# Designing a nanobody against an OsmC family protein

The target is an OsmC family protein from Erysipelothrix: MTSIYKTTAINETTVPNQTRIEDGLALAMTPPLDEQEGSNPEQLLAMSWATCLNATSQALLKARKLEHHSRVRVEVDLHKEANGVGYYFSAYAYLAVEGLSLEESERLVRQAHERCPVSKLIHGNEHVDVFVEAY

The binder starts as this 119-residue nanobody: QVQLVESGGGLVQAGGSLRLSCAASGITSSIRTMGWYRQAPGKERELVAGISLPRGTTYYADSVKGRFTISRDNAKNTVYLQMNSLKPEDTAVYYCAARERGRAGYNYWGQGTQVTVSS

Backbone model:
């Protein structure tokens, strides 16, 4: 197993309300229901996947020699378990591609989901899927 | 396995309306998308409308946008296609289709229901 890039994120109680990249970006953290400015695990997951999936979609379009604008919208929800014991996330991504038919876009999002490194980490989770939508 | 049963097809005059229903039965918990395809004689089957079941996000072919509406009931096992301002060009066999989580496309299909729009 060969690594070509590594990053480390740190959250620690001695630096409250912050998550940071080691020697890099630092972000303020605030619980999702709090009115204060800041991010949360839901937002970080949504941003990570939206970034990765849209970049993968663009790479596939380029490989097909196509130029289309695209957008990935990711919804991450926090749910309580039905039996009241614990919580779980759902994460659903919606790809829109200007100028492609809905059928072409559905094929693209499935291929992108297979190739996207974030998708590969979360693949197989029953609360994760990809869809298409209008641009 | 999932079984899809369409209903609501028939003959209608141009400008009229028709409502198609698609009931899903069997092991339906893995279904993530339901939709409608249509196929006119001598033509390729085309996607008409779809709905993403977790959030209810809808999408439509350009040829039906503004005239057709896809929706679902609260039970999540039935979807509807409300077809308004029907045109002779909408004449086709309409198929309900469903996609399971993890599939590359629609993998369950109904038997189809005929819609005929007379001028």
């Amino acid at each position: 197993m060969t690594s070509i890039y590594k990053t480390t994120a740190i959250n620690e109680t001695t630096v409250p309300n912050q998550t940071r990249i080691e020697d890099g970006l630092a972000l303020a953290m605030t619980p999702p229901l709090d009115e204060q400015e800041g991010s949360n695990p839901e937002q970080l997951l949504a941003m990570s996947w939206a970034t990765c999936l849209n970049a993968t979609s663009q790479a596939l379009l380029k490989a097909r020699k196509l130029e289309h604008h695209s957008r990935v919208r990711v919804e991450v929800d926090l749910h309580k378990e039905a039996n009241g014991v614990g919580y779980y996330f759902s994460a659903y991504a919606y790809l829109a591609v200007e100028g492609l038919s809905l059928e072409e876009s559905e094929r693209l999002v499935r291929q992108a989901h297979e190739r996207c490194p974030v998708s590969k980490l979360i693949h197989g989770n029953e609360h994760v899927d990809v869809f298409v939508e209008a641009y | 396995q999932v079984q899809l049963v369409e209903s609501g097809g028939g003959l209608v005059q141009a400008g009229g309306s028709l409502r198609l229903s698609c009931a899903a039965s069997g092991i339906t918990s893995s279904i993530r998308t339901m939709g409608w395809y249509r196929q006119a004689p001598g033509k390729e089957r085309e996607l008409v409308a779809g709905i993403s079941l977790p959030r209810g996000t809808t999408y439509y072919a350009d040829s039906v946008k503004g005239r057709f509406t896809i929706s679902r009931d609260n039970a999540k096992n039935t979807v509807y296609l409300q077809m308004n301002s029907l045109k002779p060009e909408d004449t086709a066999v309409y198929y309900c289709a469903a996609r399971e989580r993890g599939r590359a496309g629609y993998n369950y299909w109904g038997q189809g229901t005929q819609v005929t729009v007379s001028s």

The site spans helical target residues, including Leu102, Glu106, Arg110 and Glu114, strands bearing Glu75, Asp77, Tyr92 and Val128 to Val132, and a loop from His123 to Glu126. Numbering is sequential along each chain, with no antibody scheme.

All structures and effects here come from computation, and none from experiment. Each mutant is compared with the template, the best design so far, and every change is in the binder.

## CDR2 and CDR3

Q: What do Ser52Asp and Arg55Lys do in CDR2?

A: They are predicted to diminish binding. Neither the starting design nor this mutant docks convincingly, so contacts cannot say why.

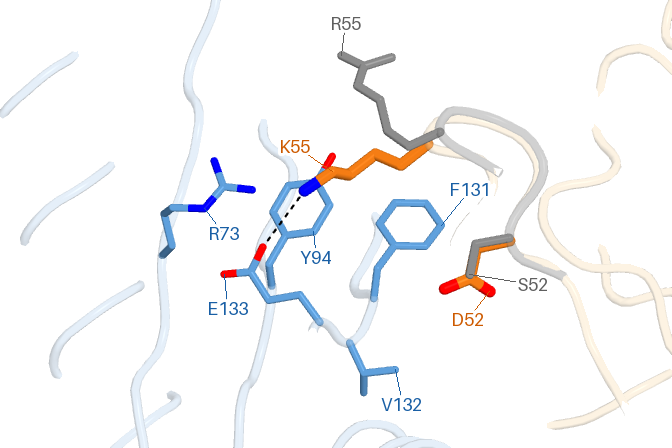
Arg55Lys and Ser52Asp near target Tyr94, Phe131 and Val132, with the old binder laid onto the new pose (old side chains gray, new orange, target blue). Throughout, dashed lines are the polar contacts of just the one model drawn; the discussion ignores those that don't recur across predictions.

Q: How about Ser52Tyr, with Arg99Pro in CDR3?

A: This mutant scores below the template. It adds an aromatic ring and stiffens CDR3, but again has no reliable placement to interpret.

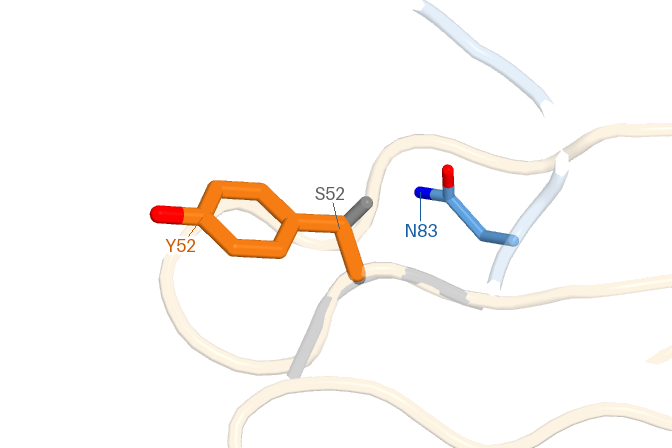
Ser52Tyr and target Asn83, with the old binder laid onto the new pose.

Q: What happens with Pro54Leu and Tyr106Phe?

A: Predicted binding is weaker. CDR2 loses a rigid proline and CDR3 a hydroxyl, and the pose remains uncertain.

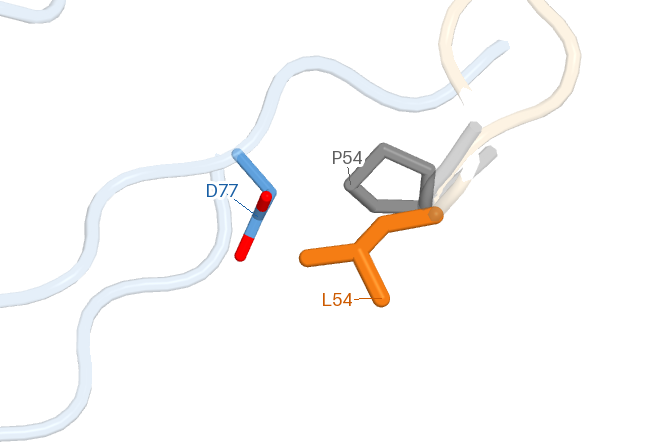
Pro54Leu and target Asp77, with the old binder laid onto the new pose.

Q: And Gly50Leu, Ser52Asn and Ala104Tyr?

A: The modelled interface improves greatly, and this becomes the template. A well-defined pose appears. In CDR2, Leu50 rests against target Leu102 and Glu106, while Asn52 lies on target Phe131 and hydrogen-bonds to the backbone of Val132. In CDR3, Tyr104 meets target Arg110, Glu114 and His123, hydrogen-bonding to the histidine.

The larger side chains plausibly fill space, and an amide suits a strand's exposed backbone, but their separate contributions are unknown.

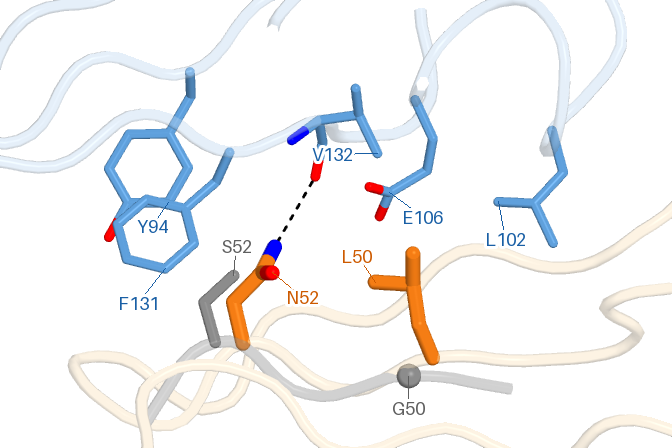
Ser52Asn and Gly50Leu with target Tyr94, Leu102, Glu106, Phe131 and Val132.

## The helical face and neighboring strands

Q: What follows from Arg103Lys and Tyr106Arg in CDR3?

A: Predicted binding is much weaker, and the pose becomes uncertain. Binder Arg103 only grazes target Arg110 in the template, as binder Tyr106 does target Glu106. Such light contacts do not explain so large a loss.

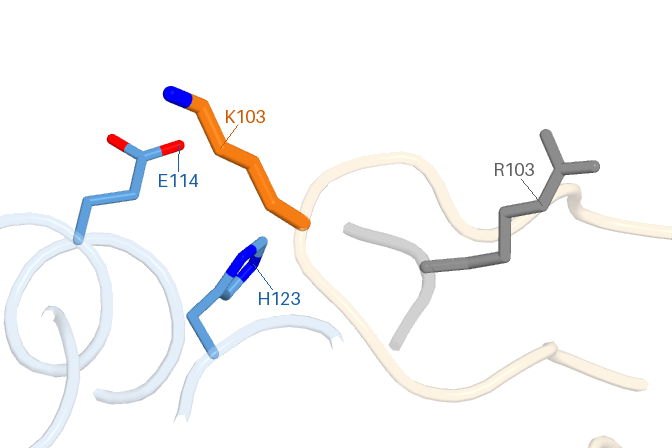
Arg103Lys near target Glu114 and His123, with the mutant laid onto the template's pose.

Q: How does the combination of Asn52Phe, Arg55Asp and Tyr104Glu fare?

A: It is strongly disfavored by the calculation, with no dependable pose. Phenylalanine cannot make Asn52's side-chain hydrogen bonds, and Arg55 gives up salt bridges to target Glu75 and Asp77. In the template's geometry, the new acids would face those two residues and target Glu114, so repulsion may contribute.

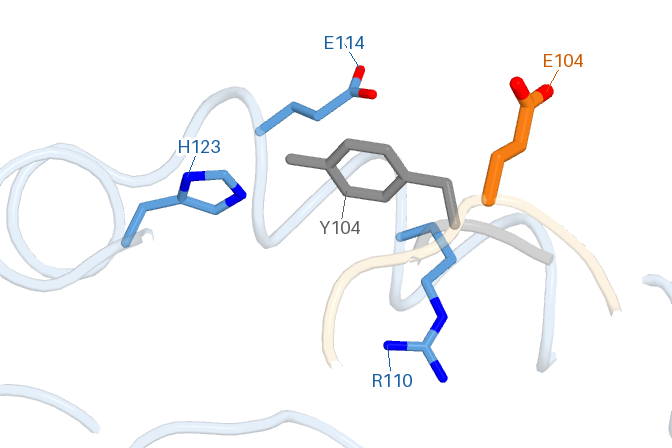
Tyr104Glu near target Arg110, Glu114 and His123, with the mutant laid onto the template's pose.

Q: What about Leu50Ile, Asn52Gln and Arg55Ser?

A: The mutant scores far below the template and no longer docks convincingly. Isoleucine branches closer to the backbone than leucine, glutamine may overshoot target Val132, and serine cannot form salt bridges with the target's acidic pair. Any of these could matter.

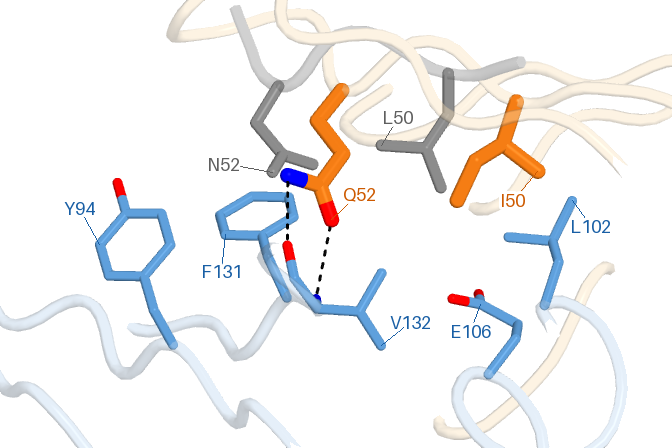
Asn52Gln and Leu50Ile with target Tyr94, Leu102, Glu106, Phe131 and Val132.

Q: What do Tyr59Gly in CDR2 and Arg103Ser in CDR3 do?

A: They are predicted to boost binding, and both join the template. Tyr59 hydrogen-bonds to target Ser105 and the Leu100 backbone, and lies against target Leu102 and Val132 to Ala134. Glycine merely brushes Leu102.

In exchange, binder Ser103 gains a backbone hydrogen bond to target Arg110, and framework Leu47 gains packing and a backbone hydrogen bond with target Glu103. Removing bulk may let the nanobody settle differently, and losing a positive charge near Arg110 may help.

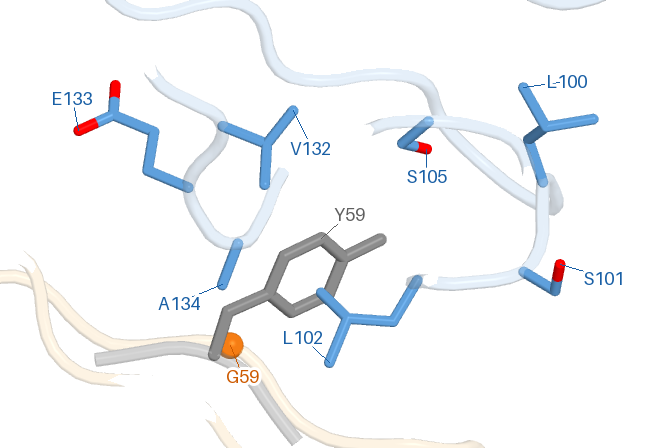
Tyr59Gly with target Leu100, Ser101, Leu102, Ser105 and Val132 to Ala134.

## Around target Arg110 and Phe131

Q: What is the effect of Asn52Pro, Arg99Tyr and Tyr104Gly?

A: The modelled interface deteriorates sharply, leaving no trustworthy pose. Asn52's amide is gone, as is Tyr104's ring, which in this template lies on target Arg110 and Glu114 and hydrogen-bonds to the latter. Tyrosine also cannot replace Arg99's salt bridge to target Asp129. Any relief from removing a positive charge beside Arg110 is apparently outweighed.

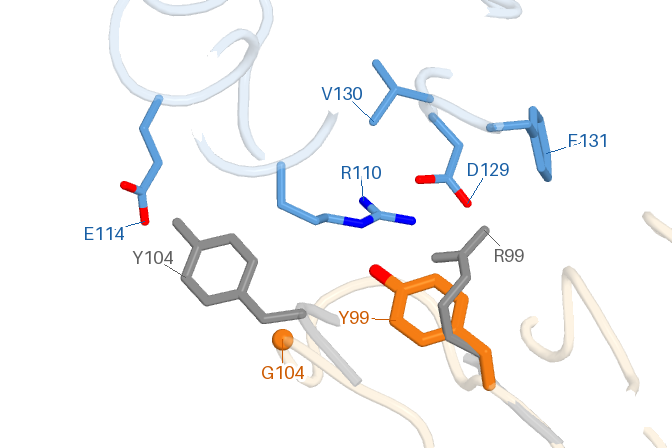
Arg99Tyr and Tyr104Gly near target Arg110, Glu114 and Asp129 to Phe131, with the mutant laid onto the template's pose.

Q: How do Thr33Leu in CDR1 and Tyr104Leu fare?

A: Predicted binding is far weaker, and the placement is again uncertain. Thr33 only skims target Phe131, whereas Tyr104 offers a flat ring and a hydroxyl to the target's charged helix surface. Leucine has neither, which is a plausible cause, though crowding at position 33 is also possible.

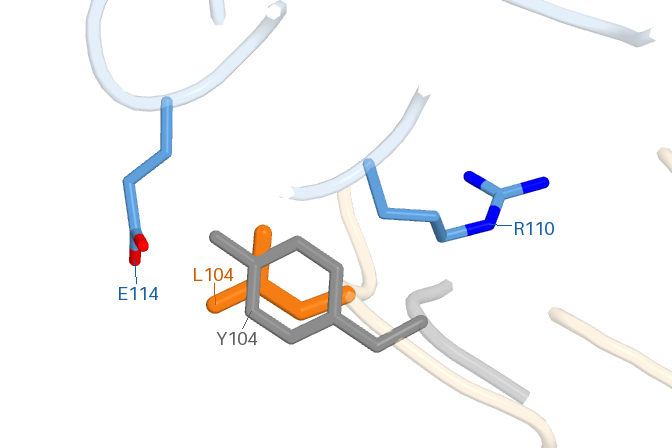
Tyr104Leu with target Arg110 and Glu114.

## The acidic patch and strand edge

Q: What happens with Arg55Phe and Ser103Tyr?

A: The mutant scores far below the template. Phe55 lies against target Tyr92 and Tyr94, but the salt bridges to Glu75 and Asp77 are gone. Binder Tyr103 finds no lasting contact, giving up serine's backbone bond to target Arg110. Binder Tyr104 shifts from Arg110 to target His113 and His123, and binder Arg32 gains packing with target Asp129. The added packing seems a poor substitute for the lost polar bonds.

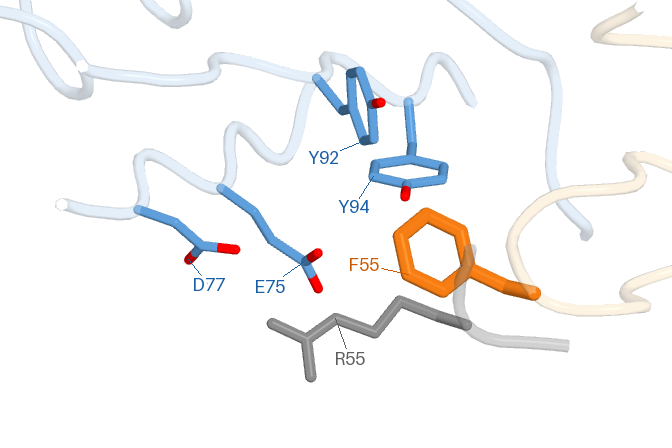
Arg55Phe with target Glu75, Asp77, Tyr92 and Tyr94.

Q: And Arg32Met in CDR1, with Leu50Ile and Pro54Met?

A: The calculation disfavors them. Met32 lies on target Asp129 and Phe131, but lacks arginine's salt bridge to Asp129 and its hydrogen bond to the target's Glu126 backbone. Ile50 keeps target Leu102 while losing Glu106 and Val132. Met54 touches target Tyr92 and Phe131, just as proline does. Binder Asn52 also loses its bond to Val132, suggesting a looser fit along the strand.

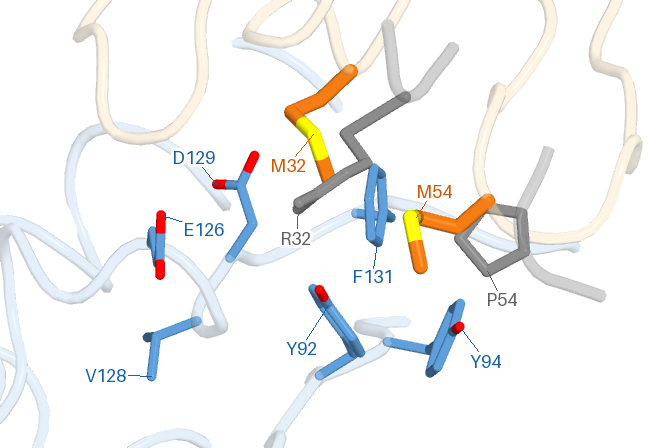
Arg32Met and Pro54Met with target Tyr92, Tyr94, Glu126, Val128, Asp129 and Phe131.

Q: What comes of Leu50Gly, Arg55Lys and Tyr106Trp?

A: They are predicted to diminish binding greatly, and the pose is no longer reliable. Glycine removes Leu50's packing against target Leu102, Glu106 and Val132. Lysine keeps the charge but may span two acids less well than arginine's forked tip. Tryptophan replaces a tyrosine that hydrogen-bonds to target Glu106. The loss cannot be assigned to one change.

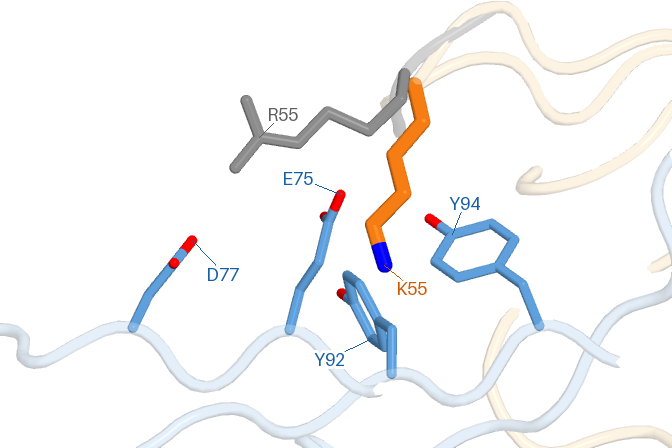
Arg55Lys near target Glu75, Asp77, Tyr92 and Tyr94, with the mutant laid onto the template's pose.

## Around target Asp129 and Glu106

Q: How about Thr57Arg in CDR2, with Arg99Lys and Gly102Ala?

A: The modelled interface deteriorates. Where threonine makes only glancing contacts, Arg57 forms a salt bridge with target Glu75 and lies on Tyr94, but approaches the like-charged target Arg73. Lys99 pairs with target Glu106 instead of Asp129, and binder Ala102 loses glycine's backbone hydrogen bond to Asp129.

Binder Arg55 gains contact with target Tyr92, while Leu47 loses its bond to target Glu103. CDR3's lost hold on Asp129 may outweigh the new salt bridges.

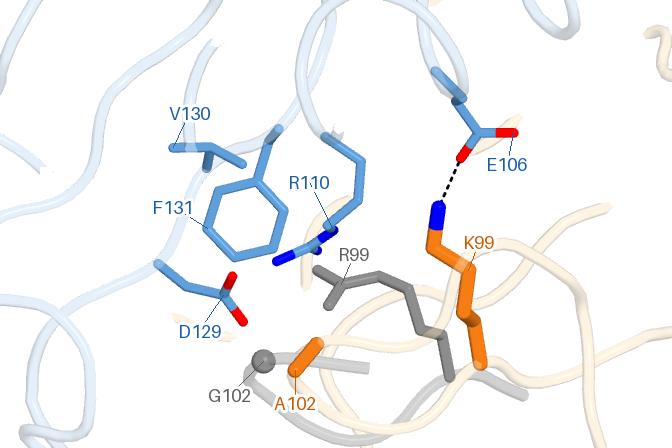
Arg99Lys and Gly102Ala with target Glu106, Arg110 and Asp129 to Phe131.

Q: What do Glu100Leu and Tyr106Trp do in CDR3?

A: Predicted binding is stronger, and both are kept. Binder Glu100 has no stable partner, and leucine only brushes target Asp129, so any benefit there may come from removing a negative charge near an acid. Trp106 lies against target Glu106 without tyrosine's hydrogen bond. Its presence here suggests that tryptophan alone does not explain the earlier loss.

Binder Tyr104 leaves target Arg110, meets His113 and hydrogen-bonds to His123. Binder Arg32 gains packing with target Asp129, while Leu50 loses contact with target Glu106.

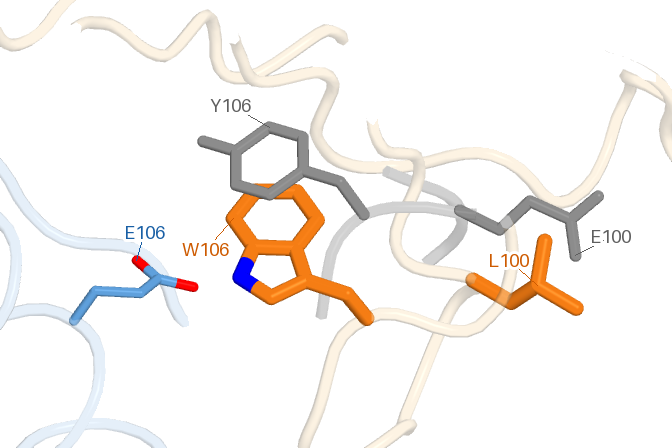
Tyr106Trp and Glu100Leu with target Glu106.

## What this target wants

The best design carries Gly50Leu, Ser52Asn, Tyr59Gly, Glu100Leu, Arg103Ser, Ala104Tyr and Tyr106Trp. It scores far above the start and has a confidently modelled interface: QVQLVESGGGLVQAGGSLRLSCAASGITSSIRTMGWYRQAPGKERELVALINLPRGTTGYADSVKGRFTISRDNAKNTVYLQMNSLKPEDTAVYYCAARLRGSYGWNYWGQGTQVTVSS

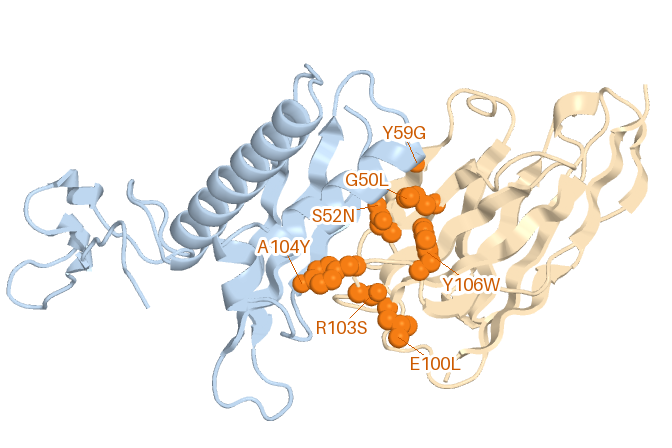
The final complex, with the target pale blue, the binder pale orange and side chains that differ from the start as orange spheres.

Every mutant combines changes, so preferences at single positions are inferences. Along the target's strands, the predictions favor binder Asn52 for the Val132 backbone, Pro54 against Tyr92 and Phe131, and arginines at 55 for Glu75 and Asp77 and at 32 and 99 for Asp129. Binder Arg32, Arg101 and Gly102 add hydrogen bonds around the target's His123 to Glu126 loop.

On the helical side, they favor binder leucines at 47 and 50 against target Leu102, Tyr104 among target His113, Glu114 and His123, and an aromatic at binder position 106 against target Glu106. Small residues suit binder positions 59 and 103, and an uncharged one suits 100.

The calculation disfavors mutants that replace Asn52, Arg55 or Tyr104, shrink or reshape Leu50, or trade the polar bonds around target Asp129 for packing alone.